Mutational analysis of a nanobody designed against a DUF59 domain-containing protein

The target was a DUF59 domain-containing protein from Nitrososphaerota, with the sequence: MDKEKVLDQIWENLSYVIDPEVGVSILDLNLVQKLELSDDGTVNIEVRMTTPACPAMLAYQLANDVVEALKKVPEVKKINFKLLDHYMADQINEAIKESLEEKPA

The starting nanobody, numbered sequentially along its chain, was: QVQLAETGGGLVQPGGARTLSCAASESLFSMVIVGWYRQAPGKPRELVAEIFNDGATLYGDSLKGRFTISRDNAANTVNLQMNNLAPEDTALYYCNALSRRGGKYHSYWGQGTQVTVSS

Backbone model:
């Protein structure tokens, strides 16, 4: 694959993901802490929250929106997602596993 | 569509206690997160408490210790025990449930129940 072109598409899709607490793109807030694309189509991504105590409902929404944005890129075959900087990060990361295994709608 | 109904609101004297209950038309056990929120007039809605289907809880920063969220699977309710109530706790209290269905997440809100702490 052309990794640079695929990474550009990934970043473009992520630019539309909105932090539901702040109301602006997660890219404008620098919330993506790690983004790596492997030749086999595996994406490793880590996203932080702006505050550790924000409602877990909103953190789950954000995590799910990131995963769905990545799924829209055909070259992305597997997603390893990790939410950082939230009191309930372990629970949210566990809950998002089902979304990581589902096909795009 | 999931229907949520809050009960248990009303007038309470300062220092009093009250239990709010959120009932649902579908199993609350199947929800990813169920929570209680509140909104006082002229203020933004704020988190009071959340409970995950595994029983883990998160409380709003200023509310921990006085309020307890719990699940009653037999009654299919999520309850909020409020102790040592003060006038600043006066608000419309809402139940929220977050489900995952058909590859998407859905958020459901009740109509709210008013808690008024009189001086």
């Amino acid at each position: 694959m052309d990794k640079e072109k695929v990474l550009d598409q990934i970043w473009e899709n992520l630019s539309y993901v909105i932090d539901p607490e702040v109301g602006v793109s997660i890219l404008d807030l620098n919330l993506v802490q790690k983004l790596e694309l492997s030749d086999d189509g595996t994406v490793n991504i880590e996203v932080r929250m702006t505050t550790p105590a924000c409602p877990a409902m909103l953190a789950y929404q954000l995590a799910n929106d990131v995963v769905e944005a990545l799924k829209k890129v055909p070259e992305v075959k597997k997603i390893n997602f990790k939410l950082l900087d939230h009191y309930m990060a372990d629970q949210i990361n566990e809950a998002i596993k089902e979304s990581l295994e589902e096909k795009p709608a | 569509q999931v229907q949520l109904a809050e009960t248990g609101g009303g007038l309470v004297q300062p220092g009093g206690a009250r239990t709010l209950s959120c009932a649902a038309s579908e199993s609350l056990f199947s929800m990813v997160i169920v929570g209680w929120y509140r909104q006082a007039p002229g203020k933004p809605r704020e988190l009071v408490a959340e409970i995950f289907n595994d029983g883990a809880t998160l409380y709003g920063d200023s509310l921990k210790g006085r309020f307890t969220i719990s699940r009653d699977n037999a009654a299919n309710t999520v309850n909020l025990q409020m102790n040592n109530l003060a006038p600043e706790d006066t608000a419309l209290y809402y139940c929220n449930a977050l489900s995952r269905r058909g590859g998407k997440y859905h958020s459901y809100w009740g109509q709210g129940t008013q808690v008024t702490v009189s001086s």

All structures and effects on binding are estimates from a predictive model, not measurements.

Mutating phenylalanine 52 to glutamate and tyrosine 105 to valine in the starting template was predicted to weaken binding greatly. Phe52, in CDR2, had rested against target Ala56, Met88, Gln91 and Ile92, while Tyr105, in CDR3, lay along target Gln61 and Asn64 and hydrogen-bonded to Asp65. No reliable complex emerged, possibly because a carboxylate suited the largely nonpolar site of Phe52 poorly.

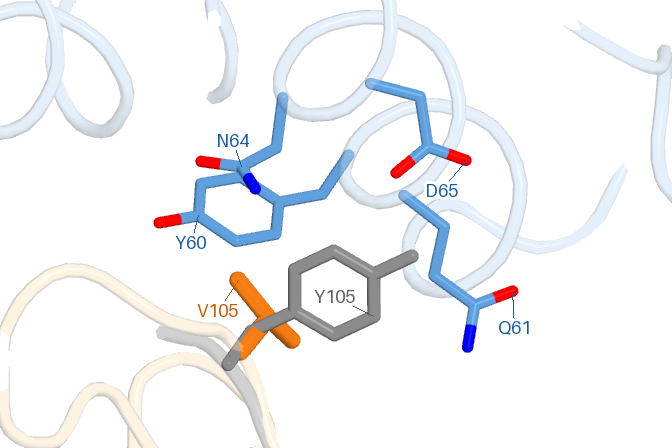
Tyrosine 105 to valine, overlaid on the template near target Tyr60, Gln61, Asn64 and Asp65, with the old side chain gray, the new orange and the target blue. Dashes in these pictures mark polar contacts in a single prediction; the text follows the consensus of the predictions, so the two can differ.

With asparagine 96 to arginine and tyrosine 105 to arginine, computed affinity fell far behind the template's. Asn96, in CDR3, had only grazed target Met57. Arg105 might in principle have paired with target Asp65, but the mutant could not be placed with confidence.

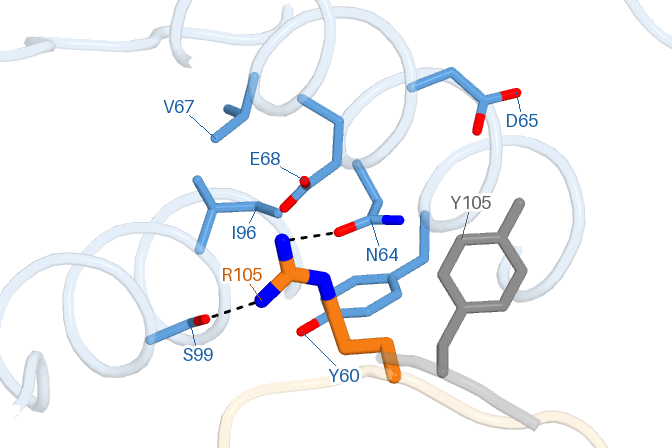
Tyrosine 105 to arginine near target Tyr60, Asn64, Asp65 and Glu68.

Engineered into CDR2, glutamate 50 to aspartate and leucine 58 to phenylalanine loosened modelled binding severely. Glu50 had hydrogen-bonded to the backbone of target Ala56 and Met57, and Leu58 had leaned on target Tyr87 and Met88. The new arrangement was uncertain, but a shorter aspartate may not have reached that backbone.

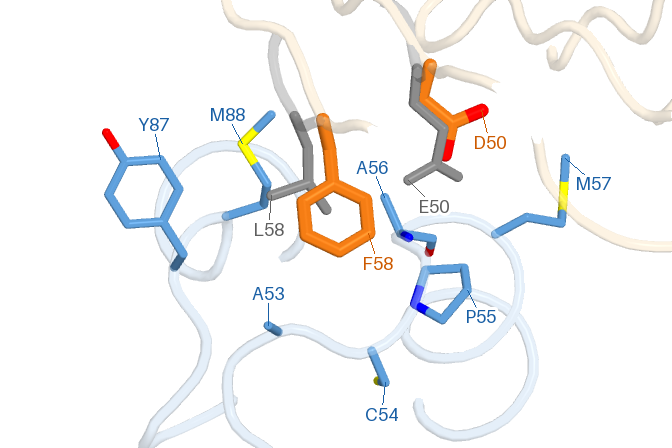
Glutamate 50 to aspartate and leucine 58 to phenylalanine near target Ala56, Met57, Tyr87 and Met88.

The mutant combining leucine 58 to asparagine with tyrosine 105 to phenylalanine was predicted to be a much weaker binder, and it had no dependable binding mode. It placed a polar amide where leucine had met target Tyr87 and Met88, and removed the hydroxyl available to target Asp65. Their separate costs were unresolved.

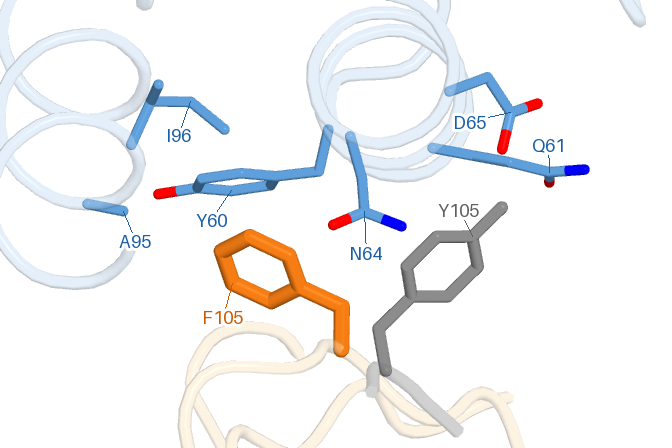
Tyrosine 105 to phenylalanine near target Tyr60, Gln61, Asn64 and Asp65.

Introducing leucine 58 to tyrosine and lysine 104 to isoleucine was a large setback for predicted binding, leaving the complex ill defined. Lys104, in CDR3, had made no lasting contact with the target, so suspicion fell on the rigid ring introduced beside target Tyr87 and Met88.

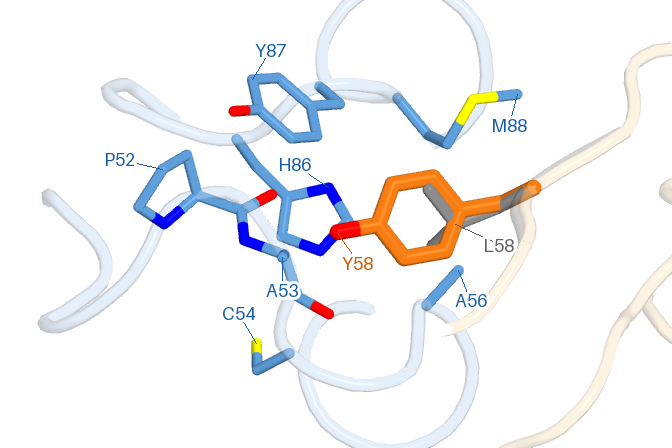
Leucine 58 to tyrosine, overlaid on the template near target His86, Tyr87 and Met88.

Phenylalanine 52 to tyrosine with serine 107 to glutamate was expected to weaken binding sharply. Ser107, in CDR3, had only brushed target Met57 and Gln61. A charge there, or a hydroxyl near target Met88 and Ile92, could have been costly to bury, although no trustworthy structure was obtained.

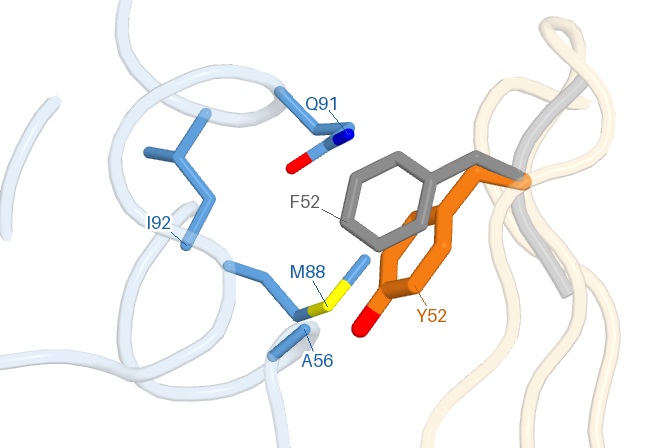
Phenylalanine 52 to tyrosine, overlaid on the template near target Ala56, Met88, Gln91 and Ile92.

For valine 32 to tryptophan and threonine 57 to leucine, predicted affinity came out far behind the template's. Val32, in CDR1, had sat against target Tyr60, whereas Thr57, in CDR2, scarcely reached target Met88. The mutant's orientation was uncertain, and the indole may have been too bulky.

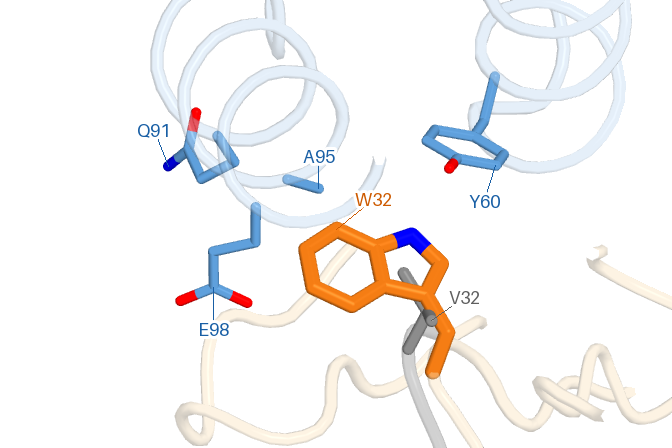
Valine 32 to tryptophan near target Tyr60, Gln91, Ala95 and Glu98.

Together, valine 32 to isoleucine and tyrosine 105 to leucine tightened modelled binding. Ile32 remained against target Tyr60. Leu105 gave up target Asp65 but kept Gln61 and Asn64 and also reached Tyr60, suggesting that nonpolar packing around this ring outweighed the lost hydrogen bond. Nanobody Arg100 also shifted against target Glu98, losing its hydrogen bond to Ser99 and its proximity to the like-charged Lys71. This mutant became the template.

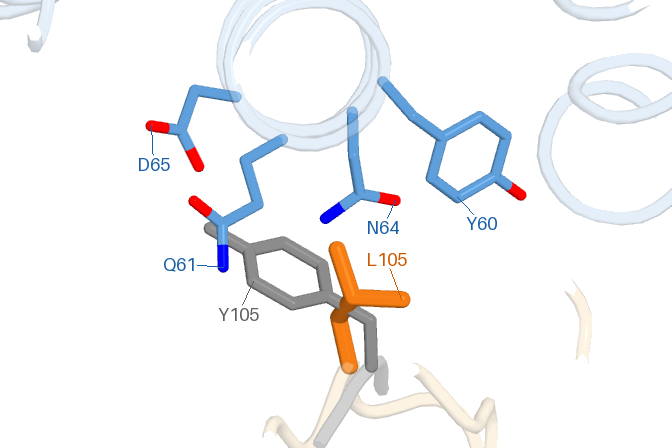
Tyrosine 105 to leucine near target Tyr60, Gln61, Asn64 and Asp65.

Built from that template, the mutant carrying phenylalanine 52 to tyrosine and leucine 98 to valine was predicted to bind far more weakly, with no well-defined complex. Leu98, in CDR3, had covered target Met57 and Tyr60, which valine might have been too short to do. Tyr52 had now accompanied a large loss with different partner mutations, again without being isolated.

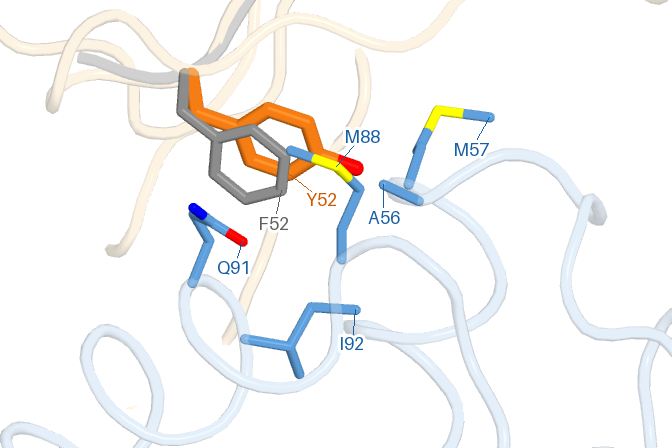
Phenylalanine 52 to tyrosine, overlaid on the template near target Ala56, Met57, Met88, Gln91 and Ile92.

Leucine 58 to methionine with serine 107 to valine was an improvement for computed binding. Met58 retained target Tyr87 and Met88 and extended to Ala53 and His86, plausibly because its flexible, unbranched chain could follow the loop surface. Val107 made firmer contact with target Met57 than serine had, and nanobody Ile33 joined it there. Both mutations were carried forward.

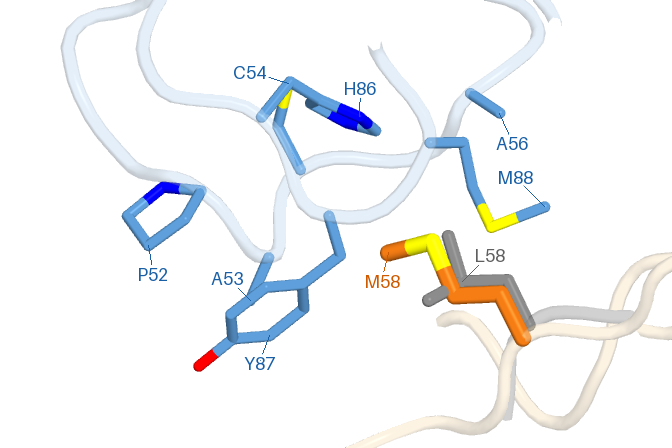
Leucine 58 to methionine near target Ala53, His86, Tyr87 and Met88.

Isoleucine 32 to tyrosine and asparagine 96 to aspartate were predicted to weaken binding markedly. Tyr32 kept target Tyr60, added Ala95 and hydrogen-bonded to the Gln91 backbone, but nanobody Phe52 lost target Ile92. Asp96 stayed against target Met57, as asparagine had. The added contacts did not explain the decline, which may have reflected disturbed packing or a charge beside methionine.

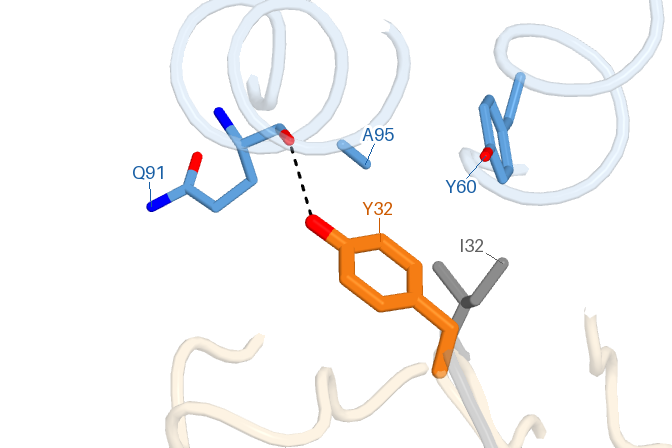
Isoleucine 32 to tyrosine near target Tyr60, Gln91 and Ala95.

With asparagine 53 to arginine and aspartate 54 to threonine in CDR2, predicted affinity came out ahead of the template's. Asn53 had made no stable contact, whereas Arg53 formed a salt bridge with target Glu98. Thr54 hydrogen-bonded to target Gln91, which aspartate had hardly reached. The shift toward positive charge probably suited this acidic edge of the site, and the mutant became the template.

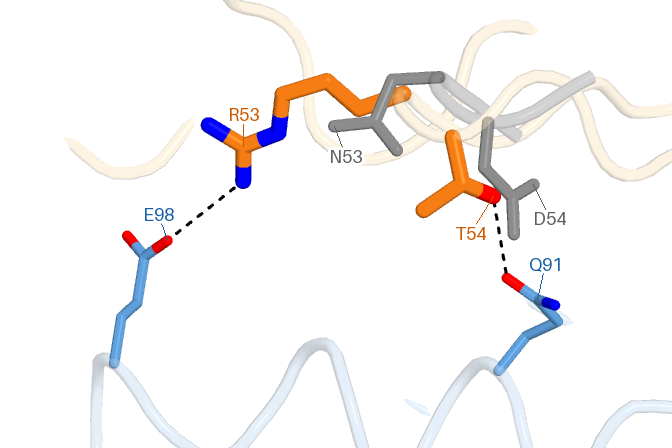
Asparagine 53 to arginine and aspartate 54 to threonine near target Gln91 and Glu98.

Engineered into this template, glutamate 50 to glycine and methionine 58 to tyrosine greatly loosened predicted binding. Gly50 had no side chain to bond with the backbone of target Ala56 and Met57, and Tyr58 exchanged target Ala53 and His86 for Ala56 and Tyr87. Framework Tyr37 and Leu47 left target Pro55, and Thr54 lost its bond to target Gln91, suggesting that the nanobody had shifted.

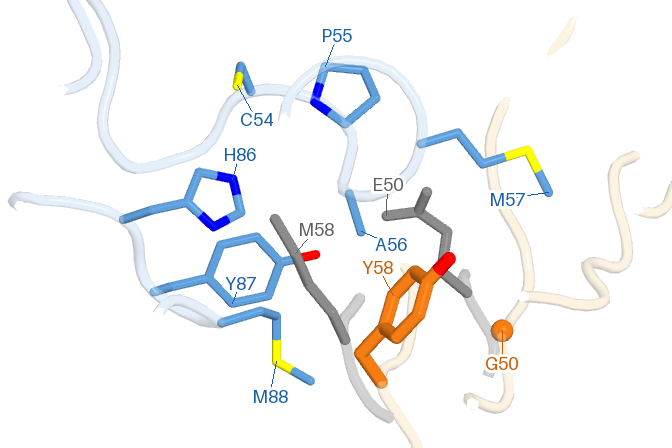
Glutamate 50 to glycine and methionine 58 to tyrosine near target Pro55, Ala56, Met57, Tyr87 and Met88.

The mutant with phenylalanine 52 to leucine and leucine 98 to aspartate was computed to be a far weaker binder and could not be positioned reliably. Leucine offered less surface to target Met88 and Ile92, while aspartate brought a charge to target Met57 and Tyr60. Either could have undermined the hydrophobic center.

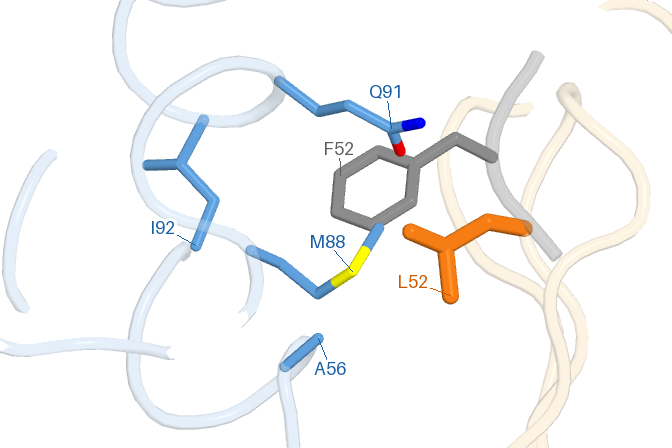
Phenylalanine 52 to leucine near target Ala56, Met88, Gln91 and Ile92.

Introduced together, phenylalanine 52 to valine and arginine 100 to valine were a major setback for predicted binding, and no credible complex resulted. In the template, CDR3 Arg100 hydrogen-bonded to target Asn64 and Ser99 and formed a salt bridge with Glu102. Valine could supply neither those interactions nor the breadth of the Phe52 ring.

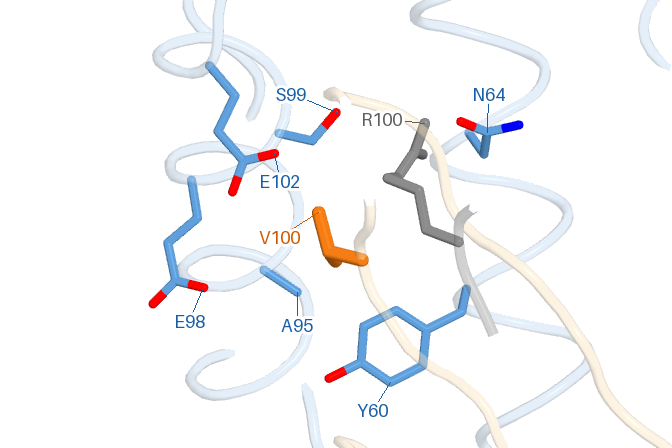
Arginine 100 to valine near target Asn64, Glu98, Ser99 and Glu102.

Phenylalanine 52 to tryptophan with leucine 105 to isoleucine was expected to weaken binding. Trp52 kept the phenylalanine's partners and added target Tyr60, and Ile105 touched the same residues as leucine. However, nanobody Arg53 lost its salt bridge to target Glu98, and Ile33 and Glu50 lost packing against target Ala56 and Pro55, respectively. The larger ring may have displaced its neighbors.

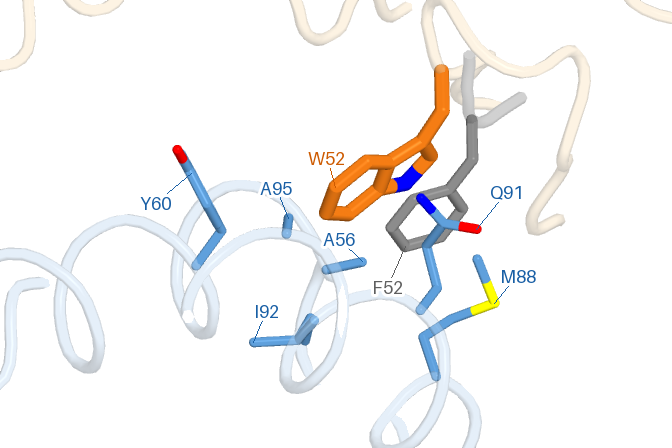
Phenylalanine 52 to tryptophan near target Ala56, Tyr60, Met88, Gln91 and Ile92.

For asparagine 96 to glutamine and leucine 105 to histidine, modelled affinity fell far behind the template's. Gln96 still touched target Met57, but His105 retained only target Asn64, losing Tyr60 and Gln61. Nanobody Val107 also left target Met57, and Arg100 left target Glu98, consistent with CDR3 sitting less closely against the helices.

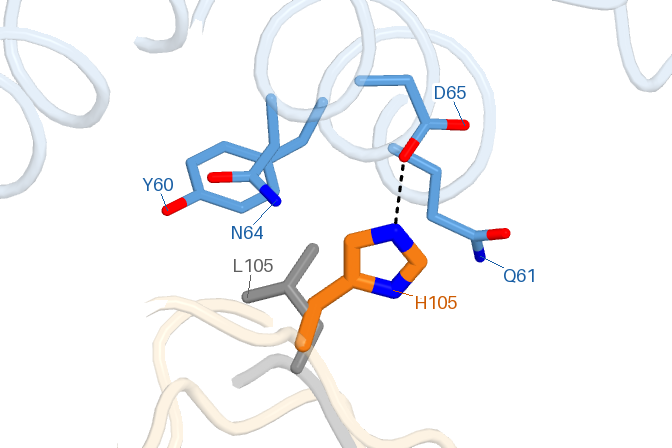
Leucine 105 to histidine near target Tyr60, Gln61, Asn64 and Asp65.

The best design overall carried Ile32, Arg53, Thr54, Met58, Leu105 and Val107. It was predicted to bind far better than the starting nanobody, through a confidently modelled interface, and its sequence was: QVQLAETGGGLVQPGGARTLSCAASESLFSMIIVGWYRQAPGKPRELVAEIFRTGATMYGDSLKGRFTISRDNAANTVNLQMNNLAPEDTALYYCNALSRRGGKLHVYWGQGTQVTVSS

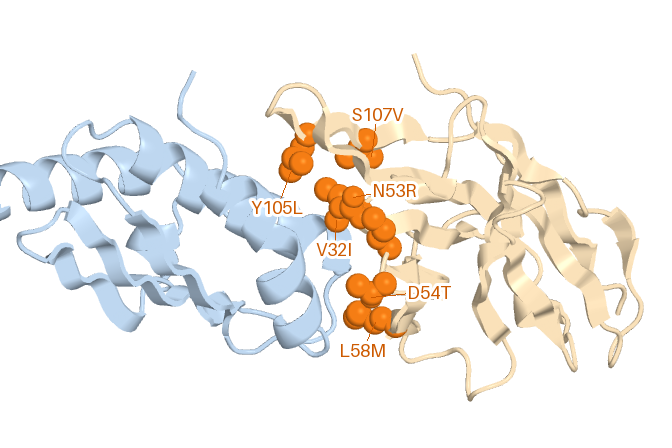
The whole final complex, with the target pale blue, the nanobody pale orange and side chains differing from the start as orange spheres.

Because mutations were made in pairs, preferences at single positions remained inferences. The predictions favored covering target Ala56, Met57 and Tyr60 with aliphatic side chains, namely Ile32, Ile33, Leu98, Leu105 and Val107. They favored phenylalanine at nanobody position 52, against target Met88, Gln91 and Ile92, and a flexible methionine at 58, against target Ala53, His86 and Met88. Glu50 supplied hydrogen bonds to the target backbone, beside the packing of framework Tyr37 and Leu47 on target Pro55. At the rim, the preferred partners were Arg53 and Arg100 for target Glu98 and Glu102, and Thr54 for target Gln91.

The predictions disfavored mutants with aromatic rings at nanobody positions 32 or 58, shorter side chains at 50, 98 or 100, any tested replacement of Phe52, or new charges beside target Met57 and Tyr60. Additional contacts from a larger side chain did not make up for disturbing the existing interface.